Scientist: Which surface does this minibinder cover on its target, the LPS-assembly lipoprotein from Haematobacter?

Colleague: Mostly a stretch of beta strands and an adjoining loop, where aromatic side chains lie among charged and polar ones. The structures and outcomes here are all computed, so any statement about binding is a prediction from a modeled interface.

Scientist: The target sequence is MWSPDRRSFLLAALVPLAGCGFAPAYGTNGRANALRGAVRVDDPTDPETYAFLARVEEVLGSPEAPRYALSYRIRTKEWGVSISRDDLTSRYQLFGEVAYSVKDLSTGKQVHSGTGSNFVGYSGLGSAVSSRAAKVDGEKRLMRQLADQVTEQLIATYGSWKA

The starting binder is SGEEIERFLDELDEVFEAYQRNGDMEAFLEGYKRVLDRMEKRVEELKEEGEPGQMEEVYEQAKEHYEEFKEEPADHEDFFGFDAENNNQ

Structure prediction before any mutation:
């Protein structure tokens, strides 16, 4: 019961060496560091775009000497089902889409673009006041998720458009 | 019954959650449609029994949203004003 497994083991070791020769020019942490403070987000026009911008700046930092400008458009759509007026638990989803582009400020040219989308759910709680508060909270959560998708895509793809 | 409506809505919640994981709008519309077809069949059965209840109202609301989602992808580039999807590689 000796030695056959050693030959298989040696071949497996050679395969990983040959197959794992690539590392990206940046690791995830390196790309996140390179983008920190480097991205200027277009000015918000309403509470939802304010929440989107705030989250992008939480992840990527406030720009002091930006290299890139992030432009975006967001639209949202409500899905909702009401079961009864008298004592409701209703079900709602908010759908959000973002389309964005990245401009290199030193050249004035677009270097990257992409999209993100998601749903967030919320429930009505049987009063107009609590339902409005739940929707406002849902809208903020949706903007945070869209911003997380955008920043994740920027970090994941930065090696392809940084230069 | 109310429990039956909640079970259909739980199935739709699973369709929403799958989209949250994979972002696949085609799969979302297919999954949603399968739930709607089962709800429609159930509404027809309840009408024959003379007791459609709130199931028909819930079905019609869910169906209206499905039709709106079906139409939204067709105007995506017109709305956003730039071709963001071609550069997302």
């Amino acid at each position: 019961m000796w030695s056959p497994d050693r030959r298989s083991f040696l071949l497996a070791a050679l395969v990983p060496l040959a197959g794992c020769g690539f590392a990206p020019a940046y690791g995830t942490n390196g790309r996140a560091n390179a983008l920190r403070g480097a991205v200027r987000v277009d000015d918000p026009t309403d509470p939802e775009t304010y929440a989107f911008l705030a989250r992008v700046e939480e992840v990527l930092g406030s720009p002091e000497a930006p290299r890139y400008a992030l432009s975006y458009r967001i639209r949202t759509k409500e899905w909702g089902v009401s079961i009864s007026r008298d004592d409701l638990t209703s079900r709602y989803q908010l759908f959000g889409e973002v389309a964005y582009s990245v401009k290199d400020l030193s050249t004035g040219k677009q270097v990257h673009s992409g999209t993100g989308s998601n749903f967030v759910g919320y429930s009505g709680l049987g009063s107009a006041v609590s339902s409005r508060a739940a929707k406002v909270d849902g809208e903020k959560r949706l903007m945070r998720q869209l911003a997380d998708q955008v920043t994740e895509q920027l970090i994941a793809t930065y090696g392809s458009w940084k230069a | 019954s109310g429990e039956e409506i909640e079970r259909f809505l739980d199935e739709l919640d699973e369709v929403f959650e799958a989209y949250q994981r994979n972002g696949d709008m085609e799969a979302f519309l297919e999954g949603y449609k399968r739930v709607l077809d089962r709800m429609e069949k159930r509404v027809e059965e309840l009408k024959e029994e003379g007791e459609p209840g709130q199931m028909e109202e819930v079905y019609e609301q869910a169906k209206e949203h499905y039709e709106e989602f079906k139409e939204e992808p067709a105007d995506h580039e017109d709305f956003f004003g730039f071709d963001a999807e071609n550069n997302n590689q």

What does p.Tyr19Glu do in the binder's first helix?

Colleague: It ranks far lower. Tyr19 lies against target Phe95, Asn118 and Phe119 and hydrogen-bonds to target Ser117. Glutamate keeps only the Phe119 contact, and a charge is probably a poor substitute for a ring on this partly aromatic patch.

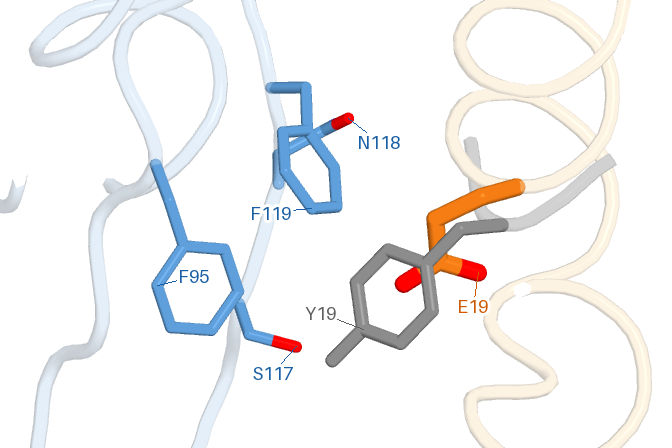
Binder p.Tyr19Glu beside target Phe95, Ser117, Asn118 and Phe119, with the old side chain gray, the new one orange and target residues blue. In every panel, a dashed line is a polar contact in that particular model; some don't hold up in repeat predictions, and the text doesn't count them.

Scientist: And p.Glu72Gln, in the third helix?

Colleague: The ranking is essentially unchanged. Glu72 sits near the like charge of target Glu97. Glutamine removes that pairing but finds no lasting contact, and the binder shifts. Removing the charge alone seems insufficient.

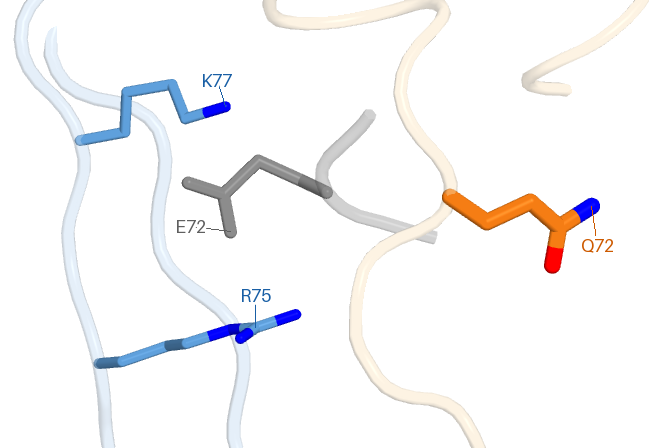
Binder p.Glu72Gln with target Arg75 and Lys77.

Scientist: What about reversing a charge with p.Glu68Arg?

Colleague: The predicted effect is neutral. Glu68 forms a salt bridge with target Lys77, which arginine only grazes. The binder repositions and gains contacts elsewhere, perhaps offsetting the loss. The starting sequence remains the working design.

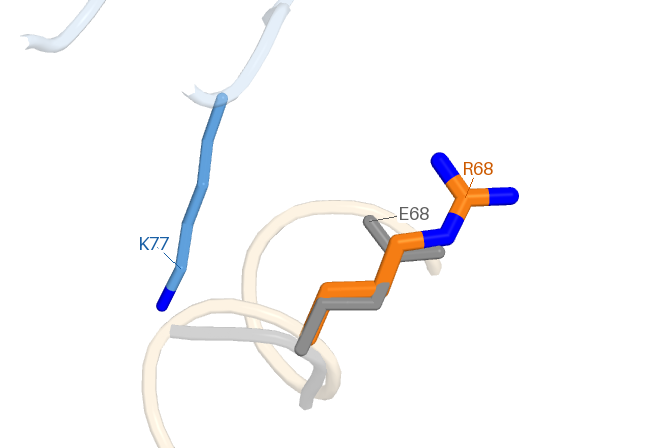
Binder p.Glu68Arg with target Lys77.

Scientist: How does p.Gln54Asp/p.Asn86Gly fare?

Colleague: It comes out ahead in the prediction and becomes the working design. In the third helix, Asp54 keeps glutamine's contact with target Ile83 and adds a salt bridge to target Arg85. In the binder's tail, Asn86 has no stable contact and Gly86 just brushes target Gln110. Binder Asp78 and Phe79 also gain backbone hydrogen bonds to target Arg73. The mutations arrive together, so neither can take the credit.

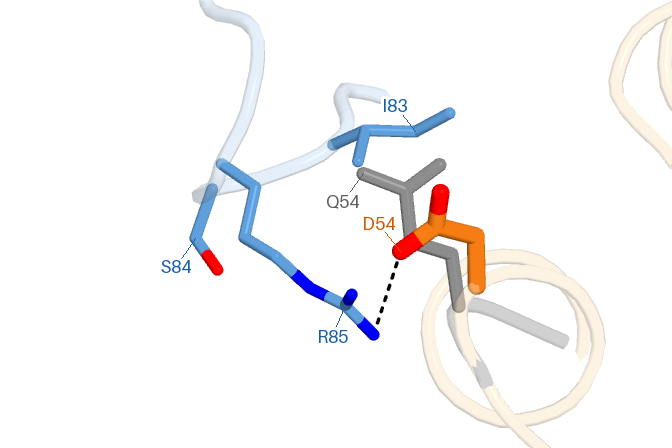
Binder p.Gln54Asp with target Ile83, Ser84 and Arg85.

Scientist: From there, what happens with p.Asp54Met/p.Gly86Asn?

Colleague: Predicted affinity is much lower. Methionine touches target Ile83 and Arg85 but cannot form the salt bridge, and the restored Asn86 has no lasting partner. Binder Leu9 and Asp78 also lose backbone hydrogen bonds. Either mutation could be responsible, so Asp54 and Gly86 both stay.

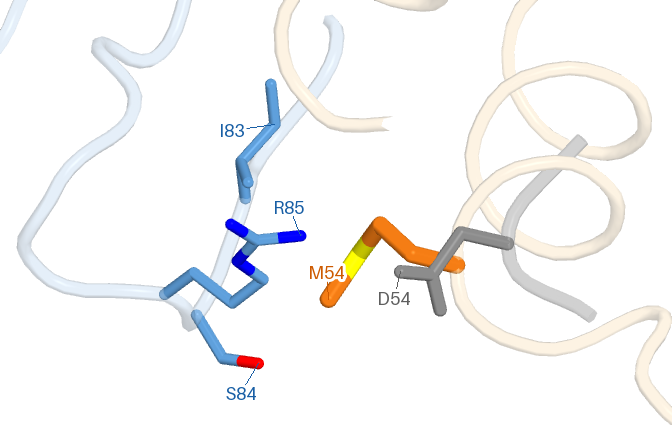
Binder p.Asp54Met with target Ile83, Ser84 and Arg85.

Scientist: What does p.Glu72Leu do?

Colleague: This variant ranks higher and is the new working design. Glu72 has no steady contact by now, whereas leucine nestles against target Trp79 and Phe95. The binder shifts, bringing its Glu68 into a hydrogen bond with target Trp79 while some first-helix contacts drop away. Since glutamine makes no difference here, the benefit probably comes from covering those rings with a nonpolar side chain.

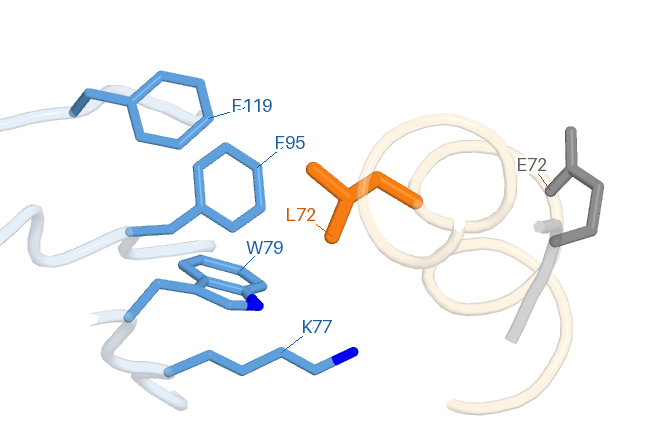
Binder p.Glu72Leu, with the old binder laid onto the new pose, beside target Lys77, Trp79, Phe95 and Phe119.

Scientist: How about p.Tyr19Thr?

Colleague: It falls far behind in the prediction. Threonine touches target Phe119 but loses tyrosine's contact with target Asn118 and its hydrogen bond to target Ser117. Threonine is uncharged and still has a hydroxyl, so the shortcoming it shares with glutamate is likely the missing ring and its reach.

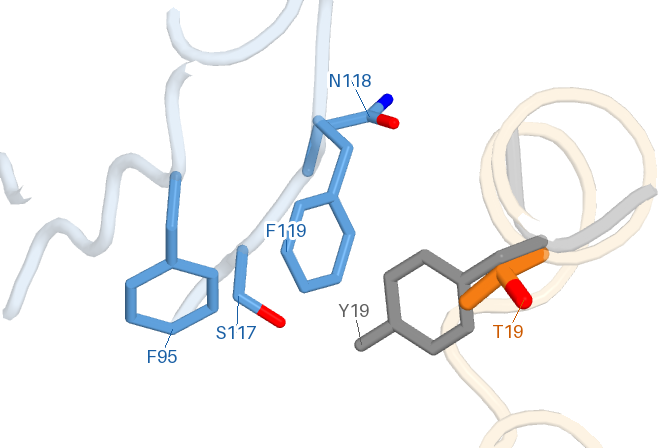
Binder p.Tyr19Thr with target Phe95, Ser117, Asn118 and Phe119.

Scientist: What comes of p.Phe69Leu/p.Phe80Asp, both in the third helix?

Colleague: The predicted effect is negative. Leu69 still meets target Trp79 and Phe119. Asp80 gives up phenylalanine's contacts with target Arg73, Glu97 and Ala99 and touches only target Thr115. Losing that broad coverage could be costly, but this pair cannot show which mutation matters.

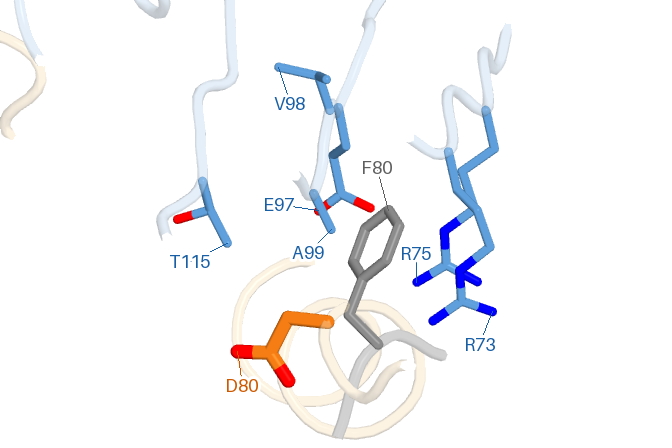
Binder p.Phe80Asp with target Arg73, Arg75, Glu97, Val98, Ala99 and Thr115.

Scientist: And p.Phe16Gln, in the first helix?

Colleague: That ranks much lower. Phe16 rests on target Gln93 and Phe119. Glutamine hydrogen-bonds to that Gln93 and touches target Phe119 and Val120, while binder Phe80 loses some of its packing. A new hydrogen bond apparently cannot replace an aromatic face, perhaps because the amide must shed water to form it.

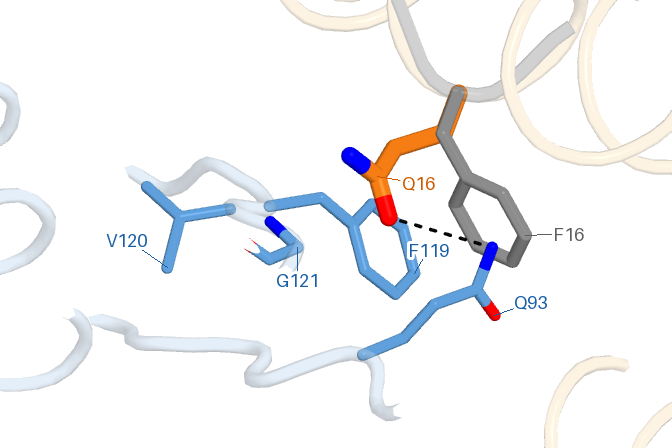
Binder p.Phe16Gln with target Gln93, Phe119, Val120 and Gly121.

Scientist: What does lengthening an acid with p.Asp54Glu do?

Colleague: Predicted affinity stays about level. Glutamate keeps the contact with target Ile83 but loses the salt bridge to target Arg85, which suggests the bridge is dispensable. The working design keeps Asp54.

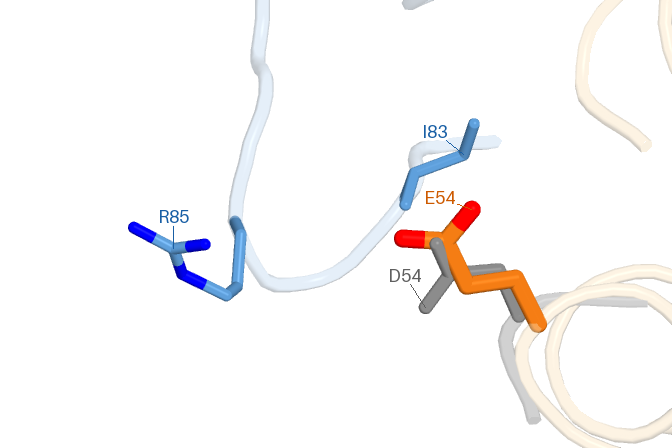
Binder p.Asp54Glu with target Ile83 and Arg85.

Scientist: What about p.Phe69Leu alone?

Colleague: It comes out behind in the prediction. Both side chains touch target Trp79 and Phe119, so the contacts don't explain it, though a flat ring may fill the space better. This mutation could also account for the earlier pair's decline, leaving the cost of p.Phe80Asp unknown.

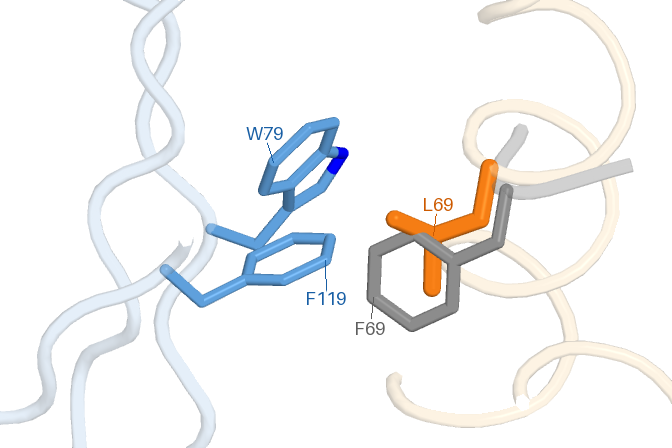
Binder p.Phe69Leu with target Trp79 and Phe119.

Scientist: And p.Phe79Tyr, late in the third helix?

Colleague: It ranks about the same. Either ring lies against target Arg75. The backbone hydrogen bond to target Arg73 disappears and the added hydroxyl finds no target partner, so Phe79 stays.

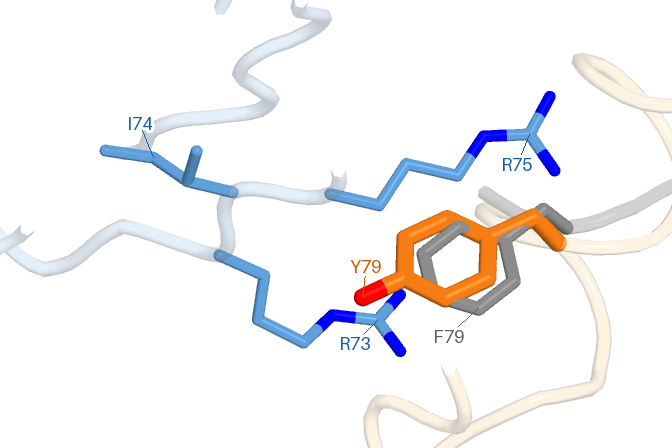
Binder p.Phe79Tyr with target Arg73, Ile74 and Arg75.

Scientist: How does p.Glu6Gln/p.Asp54Glu compare?

Colleague: There is no clear change in predicted affinity. In the first helix, Gln6 trades a salt bridge with target Arg91 for a hydrogen bond to it. Glu54 this time keeps both the target Ile83 contact and the bridge to target Arg85. It ranks alike with or without that bridge, and neither mutation is kept.

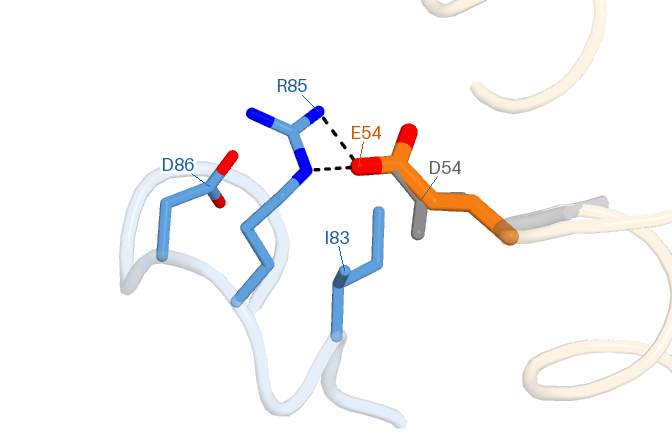
Binder p.Asp54Glu with target Ile83, Arg85 and Asp86.

Scientist: What happens with p.Gln20Tyr, in the first helix?

Colleague: The variant ranks lower. Gln20 touches target Asn118 and Phe119 and hydrogen-bonds to the latter's backbone. Tyrosine still touches target Phe119, but reaches on to target Val120 and bonds to the backbone of target Gly121 instead. The bulky ring may be too long to keep the original arrangement.

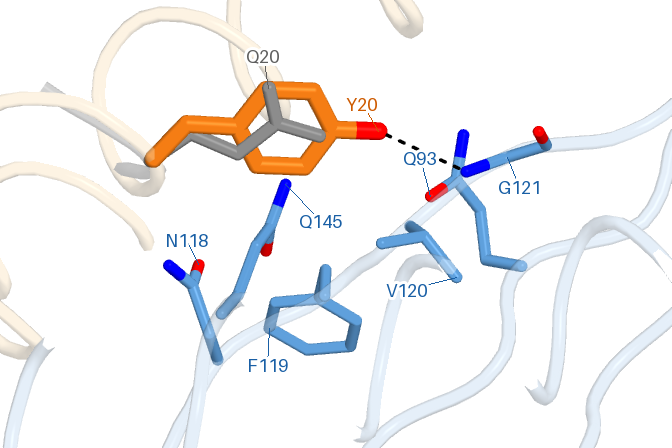
Binder p.Gln20Tyr with target Gln93, Asn118, Phe119, Val120, Gly121 and Gln145.

Scientist: And p.Tyr19Phe/p.Leu72Tyr?

Colleague: Together their predicted effect is negative. Phe19 covers target Phe95, Ser117, Asn118 and Phe119 but has no hydroxyl to bond with the serine. Tyr72 keeps target Phe95 and exchanges target Trp79 for target Arg75, and binder Glu68 loses its hydrogen bond to that tryptophan. The missing hydroxyl, the larger residue at 72, or both could be the cause.

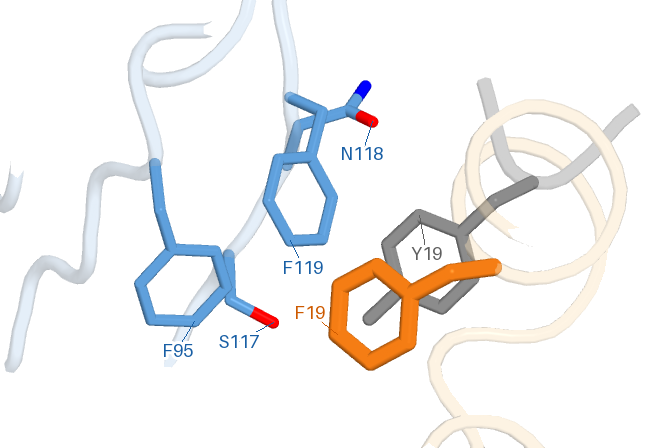
Binder p.Tyr19Phe with target Phe95, Ser117, Asn118 and Phe119.

Scientist: What does p.Asp54Trp do?

Colleague: It draws level in the prediction and is not kept. Tryptophan lies against target Arg85, without the salt bridge or the target Ile83 contact, and binder Glu57 loses its hydrogen bonds to target Ser84. Packing on arginine may compensate. This tolerance makes it doubtful that charge at 54 alone explains the earlier paired results.

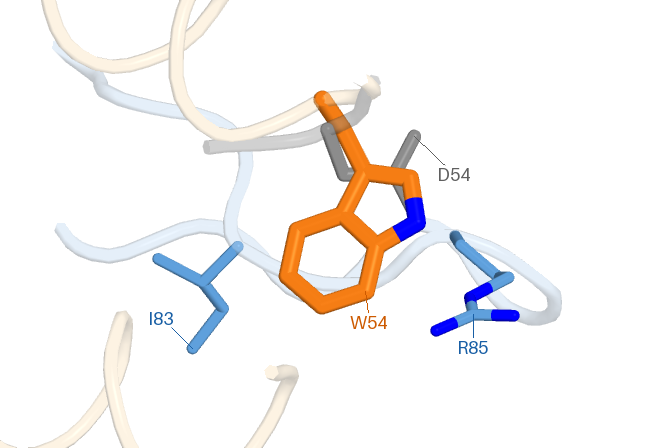
Binder p.Asp54Trp with target Ile83 and Arg85.

Scientist: How about p.Gln20Asn?

Colleague: Predicted affinity is higher, and this becomes the working design. Asparagine keeps glutamine's contacts with target Asn118 and Phe119, including the hydrogen bond to the latter's backbone. Next door, binder Tyr19 gains packing on target Phe95 and Ser117 but leaves target Asn118, while binder Phe69 loses target Phe119. The shorter amide may seat the helix better, though the contacts don't settle it.

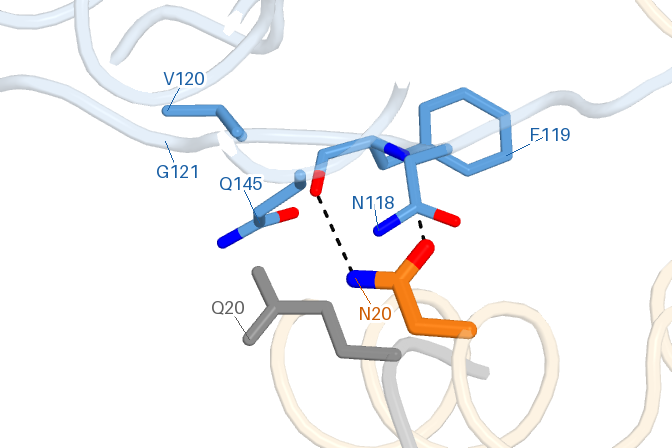
Binder p.Gln20Asn with target Asn118, Phe119, Val120, Gly121 and Gln145.

Scientist: Which design is best overall?

Colleague: That one, carrying p.Gln20Asn/p.Gln54Asp/p.Glu72Leu/p.Asn86Gly. It ranks far higher than the start, and its interface is predicted with confidence.

Its sequence is SGEEIERFLDELDEVFEAYNRNGDMEAFLEGYKRVLDRMEKRVEELKEEGEPGDMEEVYEQAKEHYEEFKELPADHEDFFGFDAEGNNQ

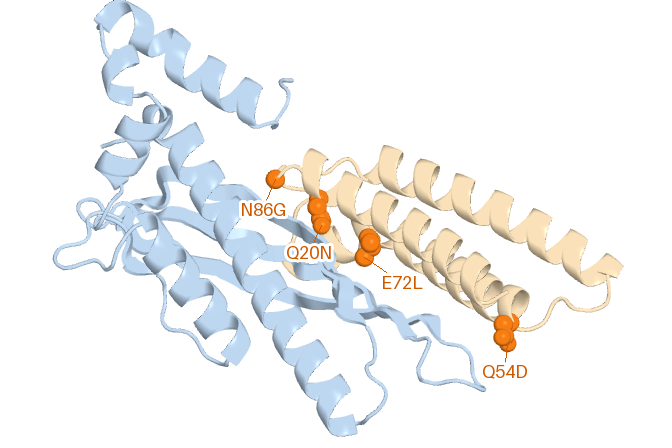
The whole final complex, with the target pale blue, the binder pale orange and side chains that differ from the start as orange spheres.

Scientist: So what does this target want from a binder?

Colleague: The predictions favor nonpolar coverage of target Trp79, Phe95 and Phe119. On the binder, that means aromatic rings at 16 and 69, leucine at 72, and tyrosine at 19, which also reaches target Ser117. At binder position 20 they favor a short amide bonded to the backbone of target Phe119.

Around that core, binder Glu6, Asp10 and Asp13 pair with target Arg91, and binder Phe79 and Phe80 cover target Arg75 and Arg73, though their individual worth is unsettled. Binder Asp54 and Gly86 are favored as a pair, yet 54 also accepts glutamate or tryptophan, and individual salt bridges often seem replaceable. The predictions argue against trading the rings at 16 or 19 for smaller polar side chains, shrinking Phe69 to leucine, or putting a bulky tyrosine at 20.